An arginine near the C-terminus of the target, a PepSY domain-containing protein from Sphingomonadaceae, marks the point where a strand gives way to a short, basic tail. The site also includes hydrophobic strand residues and a loop bearing a lysine between glutamates. The binder is a 125-residue nanobody (VHH). All structures and binding effects described here are computed rather than measured, and they may be mistaken.

Target sequence: MINLNDASRRSALFRAIRDAGLACQNVIQAERLPDEKEGPVWRAQCEDKSYHLVIVQADGTANVVSRTR

Starting binder: DVQLVESGGGLVQPGGSLRLSCAASGRSFSRYSFGWFRQAPGKEREFVVAINSDGSTKDAVSLEGRFTISRDNAKNTVYLQINSLRPEDTAVYYCASAIVHSPFIPTSESLYEYWGQGTLVTVSS

Numbering is sequential along each chain, not by an antibody scheme. Residues 99 to 114 belong to the binder's CDR3 and Lys58 to its CDR2; all other numbered residues are the target's. Initially, Ile99 and His101 form backbone hydrogen bonds with the target strand at Ser66 and Val64, Phe104 and Leu111 lie against Ile55, Thr107 and Ser108 meet the charged loop, and Glu113 reaches the tail. Each mutant is built from and compared with the best design so far, called the reference.

The F104H mutant's affinity for the target is estimated to be lower than that of the starting reference. Phe104 rests against the target's Glu38, Ile55, Asn63 and Val65. Histidine keeps only Asn63 among these and adds a hydrogen bond to Gln57. The smaller, polar ring probably covers the hydrophobic strand surface less well.

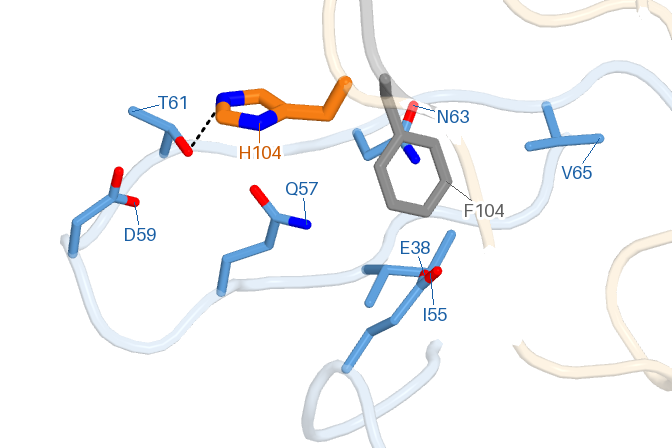
F104H, with the old side chain in gray, the new one in orange and target residues, including Ile55, Gln57, Asn63 and Val65, in blue. Here and below, any dashes link polar atoms that lie close in one sampled model; only those that persist from model to model count as bonds in the text.

L111V on the target: a probable improvement. Leucine touches the target's Val41 and Ile55, whereas the shorter valine sits against Glu36, Leu53 and Val65. Thr107 gives up its hydrogen bonds to Glu38, which now forms a salt bridge with the binder's Lys58. The gain may reflect this rearrangement more than any general preference for valine. This mutant becomes the reference.

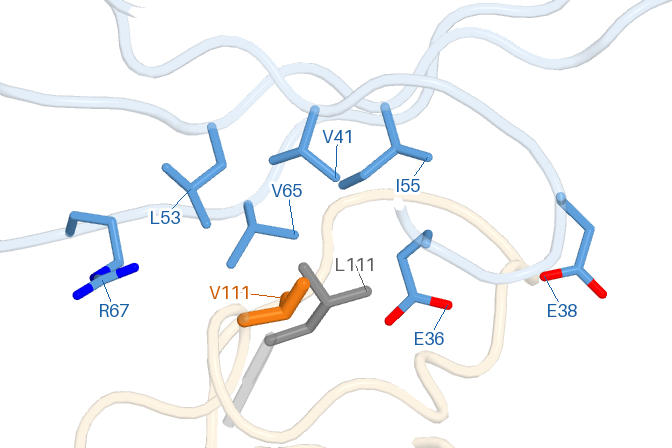
L111V, with target Glu36, Val41, Leu53, Ile55 and Val65.

Under S102Y + P106Y + V111W, interaction with the target is predicted to be strongly disfavoured. In the reference, Ser102 hydrogen-bonds to the target's Asn63, Pro106 grazes Glu36 and Val111 lies against the strands. The mutant cannot be placed reliably, so its contacts are unknown. Crowding by the large aromatic side chains is plausible, but no single change can be blamed.

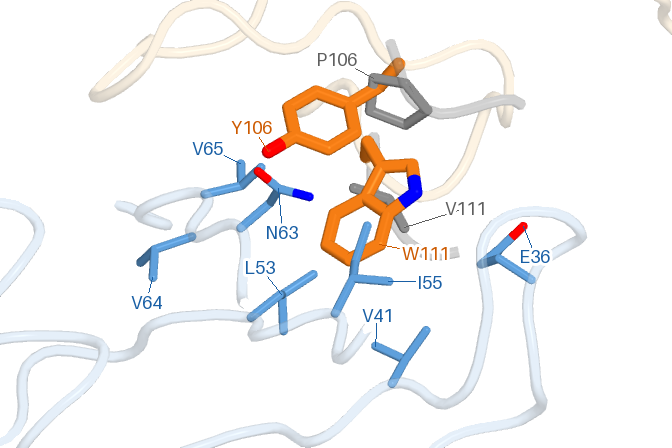
V111W and P106Y, with target Glu36, Val41, Leu53, Ile55 and Val65.

In terms of predicted binding, T107F + S108K is a large step backward from the reference. The original residues both hydrogen-bond to the target's Glu36. Phe107 merely leans on Glu38 and Lys108 on Glu36, with no salt bridge from the new lysine, and the Lys58 bridge disappears. Bulkier residues here may keep the binder's backbone from bonding to the loop.

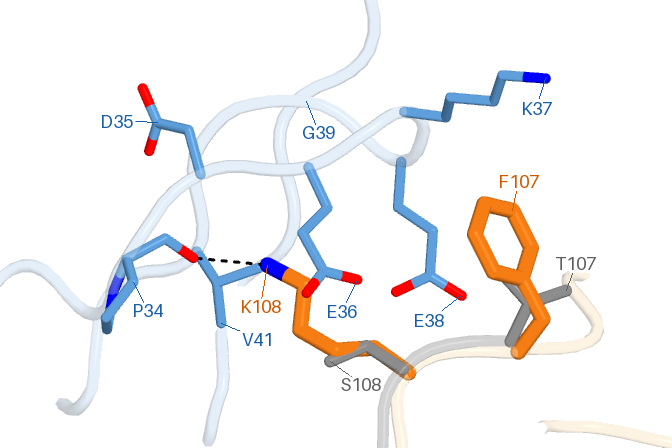
S108K and T107F, with target Glu36, Lys37 and Glu38.

E113H is worth a look, because it is predicted to impair binding severely. Glu113 forms salt bridges with the target's Arg67 and Arg69 and hydrogen-bonds to the side chain and backbone of Thr68. Histidine still touches these residues and makes hydrogen bonds, but the salt bridges are gone. Since this is the only change, the negative charge is probably what the basic tail rewards.

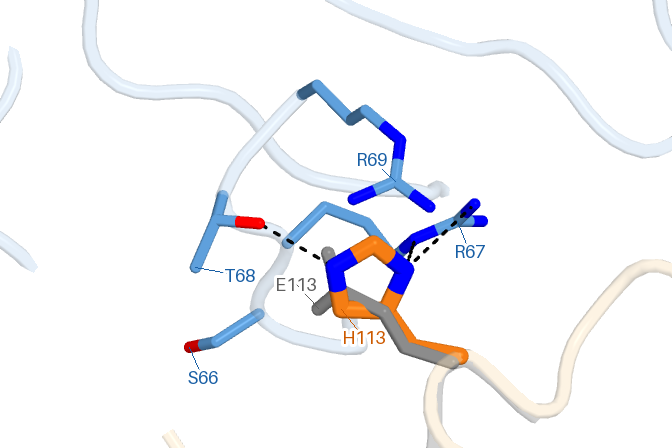
E113H, with target Arg67, Thr68 and Arg69.

The P103A + V111L + E113D mutant is expected to bind less tightly than the reference. Position 103 has no lasting target contact as either residue. Leu111 returns to Val41 and Ile55, the Lys58 bridge is lost, and Asp113 keeps the glutamate's salt bridges and hydrogen bonds. The result agrees with the earlier gain from L111V, although aspartate's shorter reach or a loop loosened by losing proline could contribute.

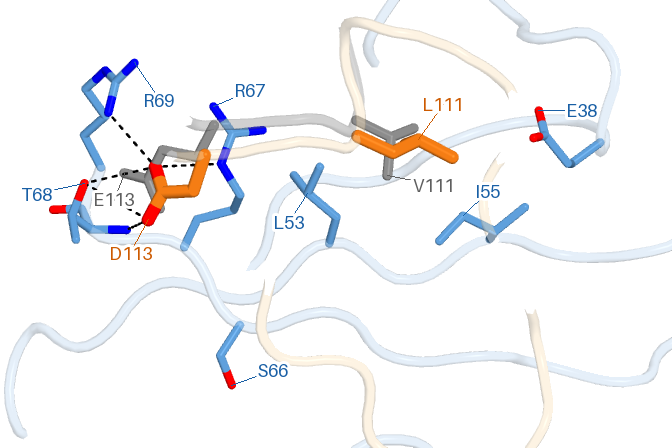
E113D and V111L, with target Leu53, Ile55, Arg67, Thr68 and Arg69.

The affinity of P106D + V111I is estimated to be far below that of the reference. Where proline only brushes the target's Glu36, aspartate lies against Glu38. Ile111 keeps Leu53 and Val65 and gains Ile55, while Phe104 loses its contact with Ile55. An acid beside an acidic loop is a plausible liability, as is the displaced phenylalanine packing; the mutant does not separate them.

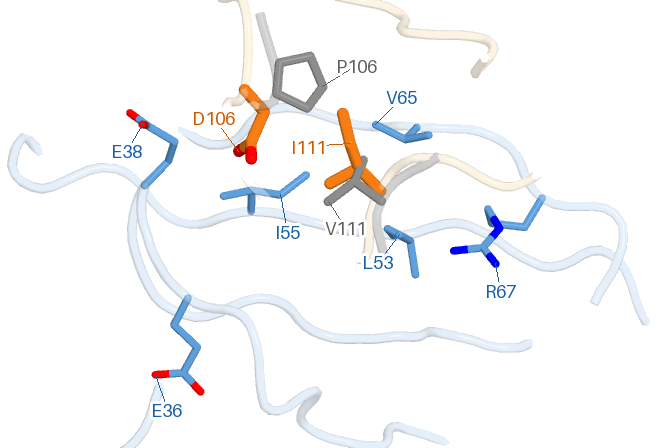
V111I and P106D, with target Glu36, Glu38, Leu53, Ile55 and Val65.

P106Y + E113S on the target: probably a severe impairment. No dependable binding geometry emerges. Serine cannot supply the charge that Glu113 presents to the target's arginines, in keeping with E113H, but exchanging the lightly contacting proline for a bulky tyrosine may also disturb CDR3.

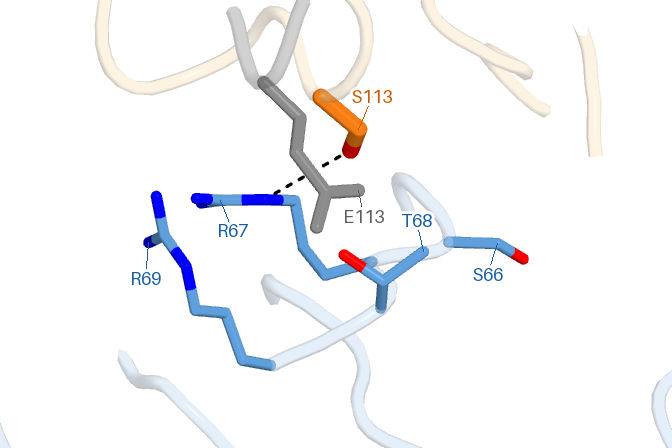
E113S, with target Ser66, Arg67, Thr68 and Arg69.

Under I99L + T107V, interaction with the target is predicted to be favoured. Leu99 keeps isoleucine's packing and backbone hydrogen bond with the target's Ser66, and His101 now also lies against that serine. Val107 loses threonine's side-chain hydrogen bond to Glu36 but retains the backbone one, so the hydroxyl appears dispensable. The contacts do not clearly explain the gain or assign it to either change. Both are carried forward in the new reference.

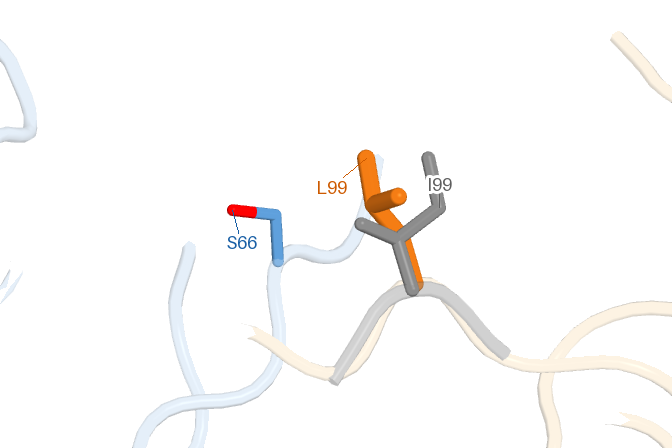
I99L, with target Ser66.

In terms of modelled binding, H101R + S102G + V111A is a step backward. Arg101 preserves histidine's hydrogen bonds and its contact with the target's Leu22 and Val64, but no longer packs against Val65 or Ser66. Gly102 lets go of Asn63, and Ala111 scarcely reaches Leu53 and Val65. Thinner packing at all these positions is a likely cause.

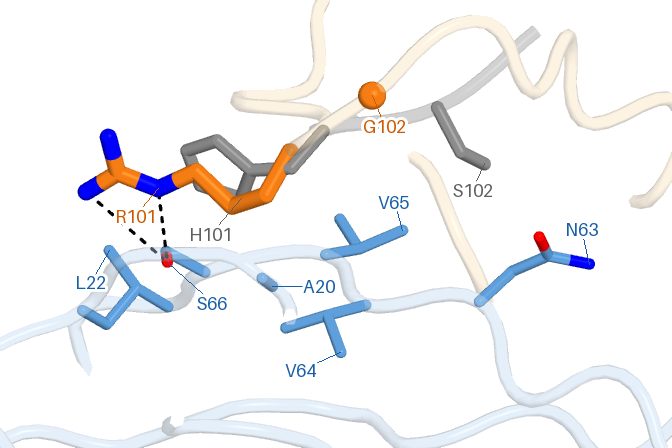
H101R and S102G, with target Leu22, Asn63, Val64, Val65 and Ser66.

L99I + E113P + Y114W merits attention, because it is predicted to weaken binding greatly. Ile99 keeps the contacts with the target's Ser66, and tryptophan, like tyrosine, only skims Thr68. Pro113, however, gives up the salt bridges and hydrogen bonds to the tail and hardly touches Ser66 and Arg67. This is the likeliest source of the loss, given E113H.

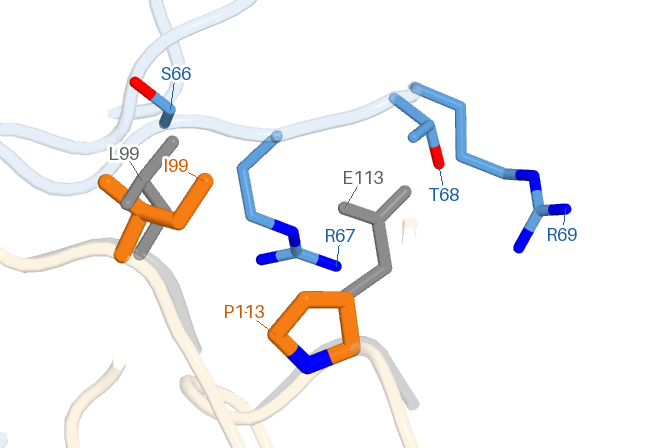
E113P and L99I, with target Ser66, Arg67, Thr68 and Arg69.

The F104L + S110I + E113H mutant is expected to bind far less tightly than the reference. Its position on the target is too uncertain for contacts to be assigned. In the reference, Phe104 covers Ile55 and its neighbours, and the backbone of Ser110 bonds to Arg67. E113H is very damaging alone and could account for the result, leaving the other changes unresolved.

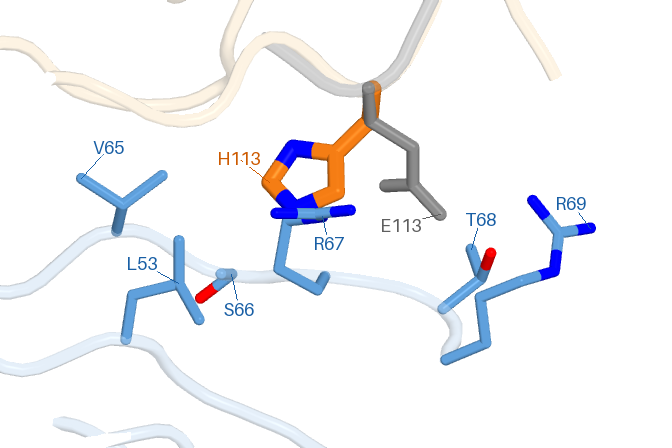
E113H, with the mutant laid onto the earlier design's pose, beside target Arg67, Thr68 and Arg69.

For L99I + V111Y + E113D, the estimated affinity is much lower than the reference's. Ile99 and Asp113 reproduce the contacts of the residues they replace. Tyr111 leaves the target's Leu53 and Val65 for Ile55 and a hydrogen bond to Glu38, while the Lys58 bridge and the Val107 backbone bond to Glu36 are lost. The ring may be too large for this position, though the other changes are not cleared.

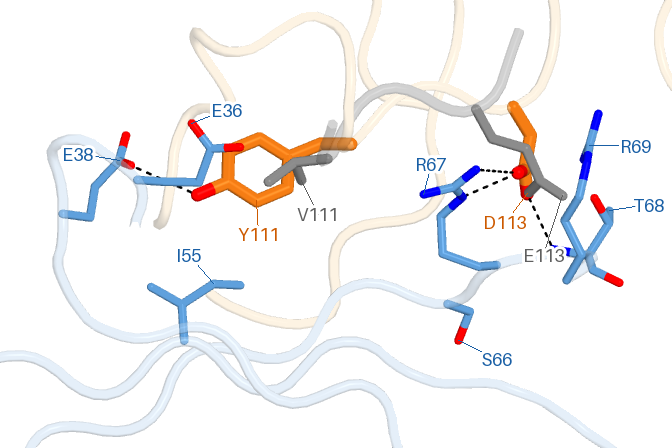
E113D and V111Y, with target Glu36, Glu38, Ile55, Arg67 and Arg69.

K58E + L99H + F104M on the target: probably no net effect. Glu58 trades lysine's salt bridge with the target's Glu38 for one with Lys37, at the price of lying near the like-charged Glu38. His99 maintains the backbone bond to Ser66. Met104 keeps phenylalanine's contacts with Glu38, Ile55 and Asn63, suggesting that a flexible hydrophobic chain can substitute for the ring, although opposing effects could cancel. The reference is retained.

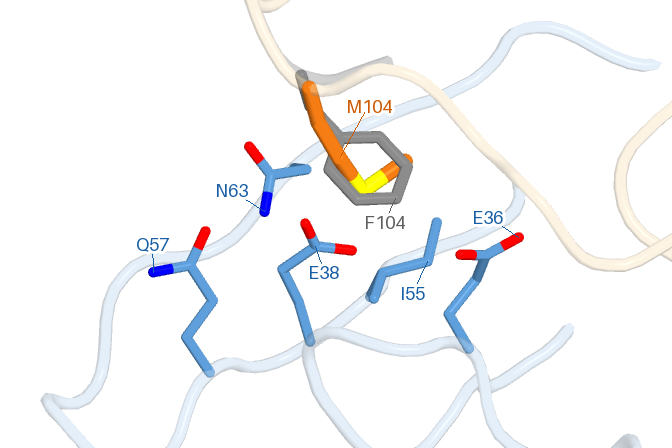
F104M, with target Glu36, Glu38, Ile55 and Asn63.

Under Y114F, interaction with the target is predicted to be essentially unaffected. Either ring makes only marginal contact with the target's Thr68, so the tyrosine hydroxyl seems to contribute little in this reference. The change is not adopted on its own.

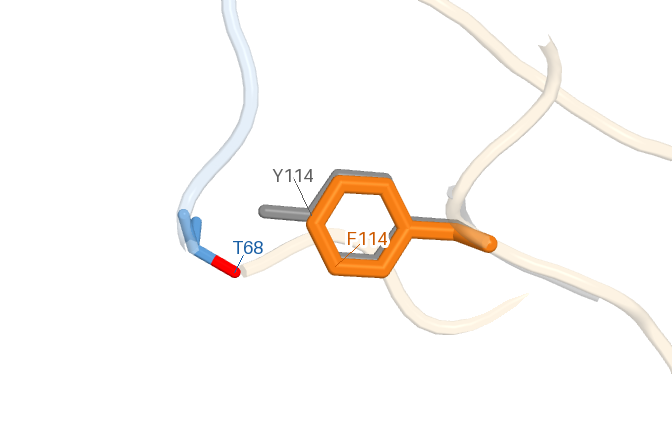
Y114F, with target Thr68.

In terms of predicted binding, S102N + V111L + Y114F is an improvement over the reference. Asn102 still rests on the target's Asn63 but shifts its hydrogen bond to the backbone of Val64. Leu111 contacts Glu38, Val41 and Ile55, and Phe114 remains peripheral. The Lys58 bridge is lost as Val107 and Ser108 engage Lys37 and the Val107 backbone bond moves to Glu38. Because valine earlier outperformed leucine, the better residue at 111 apparently depends on its neighbours. Asn102 may help, but its effect is not isolated. All these changes enter the reference.

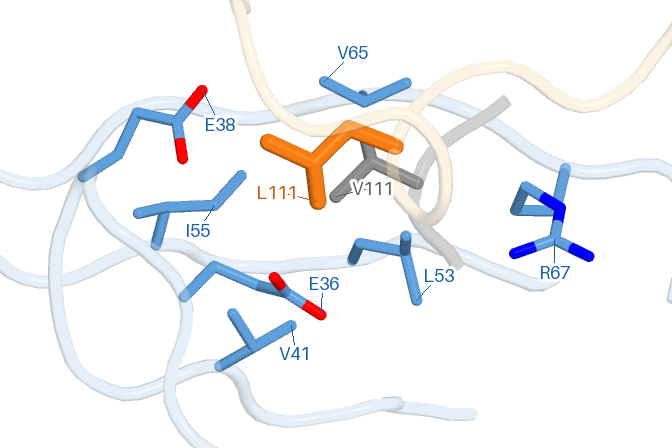
V111L, with target Glu38, Val41, Leu53, Ile55 and Val65.

V107L is worth examining, because it is predicted to leave binding about where it is. Leucine, like valine, lies against the target's Lys37 and bonds to Glu38 through its backbone, although Ser108 loses its hydrogen bond to the Lys37 backbone. The extra carbon appears to be tolerated without benefit, and valine stays.

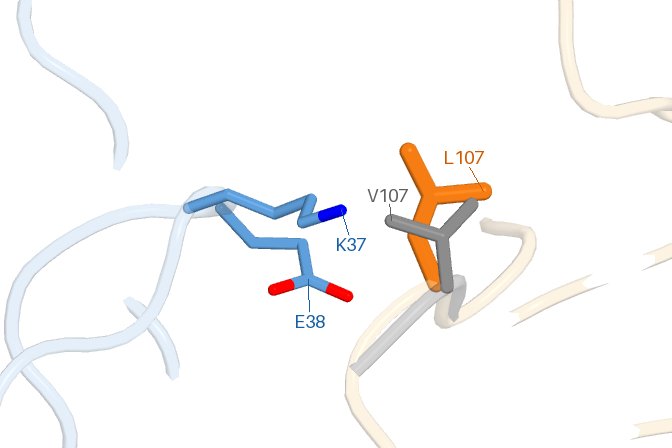
V107L, with target Lys37 and Glu38.

The H101F mutant is expected to bind less tightly than the reference. Phenylalanine keeps the backbone bond to the target's Val64 and contact with Leu22 and Ser66. It loses histidine's hydrogen bond to Ser66 and its packing against Val64 and Val65. The position probably benefits from a ring that both fits along the strand and offers a polar atom.

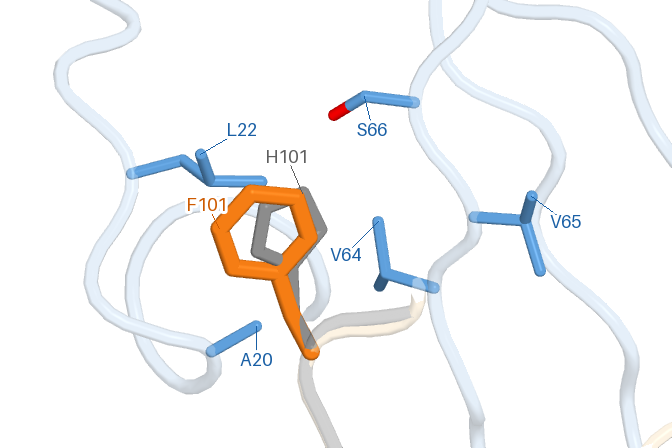
H101F, with target Leu22, Val64, Val65 and Ser66.

The best design overall carries I99L + S102N + T107V + Y114F relative to the start, with position 111 back at leucine. Its interface is modelled with confidence, and its predicted binding is far better than that of the starting nanobody.

Final binder: DVQLVESGGGLVQPGGSLRLSCAASGRSFSRYSFGWFRQAPGKEREFVVAINSDGSTKDAVSLEGRFTISRDNAKNTVYLQINSLRPEDTAVYYCASALVHNPFIPVSESLYEFWGQGTLVTVSS

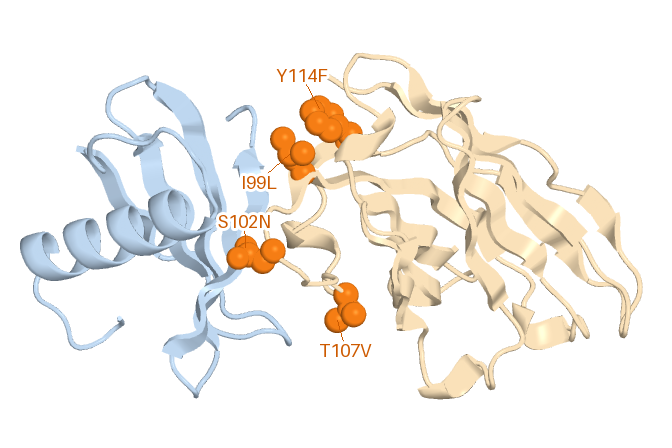
The whole final complex, with the target in pale blue, the binder in pale orange and side chains that differ from the start as orange spheres.

For this target, the predictions favour a CDR3 that pairs with the strand at Val64 and Ser66 and presents an acid to the basic tail. Glu113, facing the target's Arg67 and Thr68, is the clearest requirement: every mutant lacking a negative charge there fares far worse, and aspartate preserves the contacts but appears only in poorer mutants. Along the strand, the preferred binder residues are leucine at 99, histidine at 101 for both packing and hydrogen bonding, and a small polar residue such as asparagine at 102.

The surface around the target's Ile55 favours hydrophobic cover, with phenylalanine or possibly methionine at 104 and leucine or valine at 111, depending on context. At the charged loop, valine or leucine at 107 and serine at 108 support the backbone hydrogen bonds. Position 114 accepts tyrosine or phenylalanine, and the Lys58 salt bridge appears optional. The predictions argue against neutralising position 113, histidine at 104 and phenylalanine at 101. Less certainly, since they occur only in combinations, they also disfavour replacing Pro106, bulky residues at 107 and 108 together, and an aromatic residue or alanine at 111.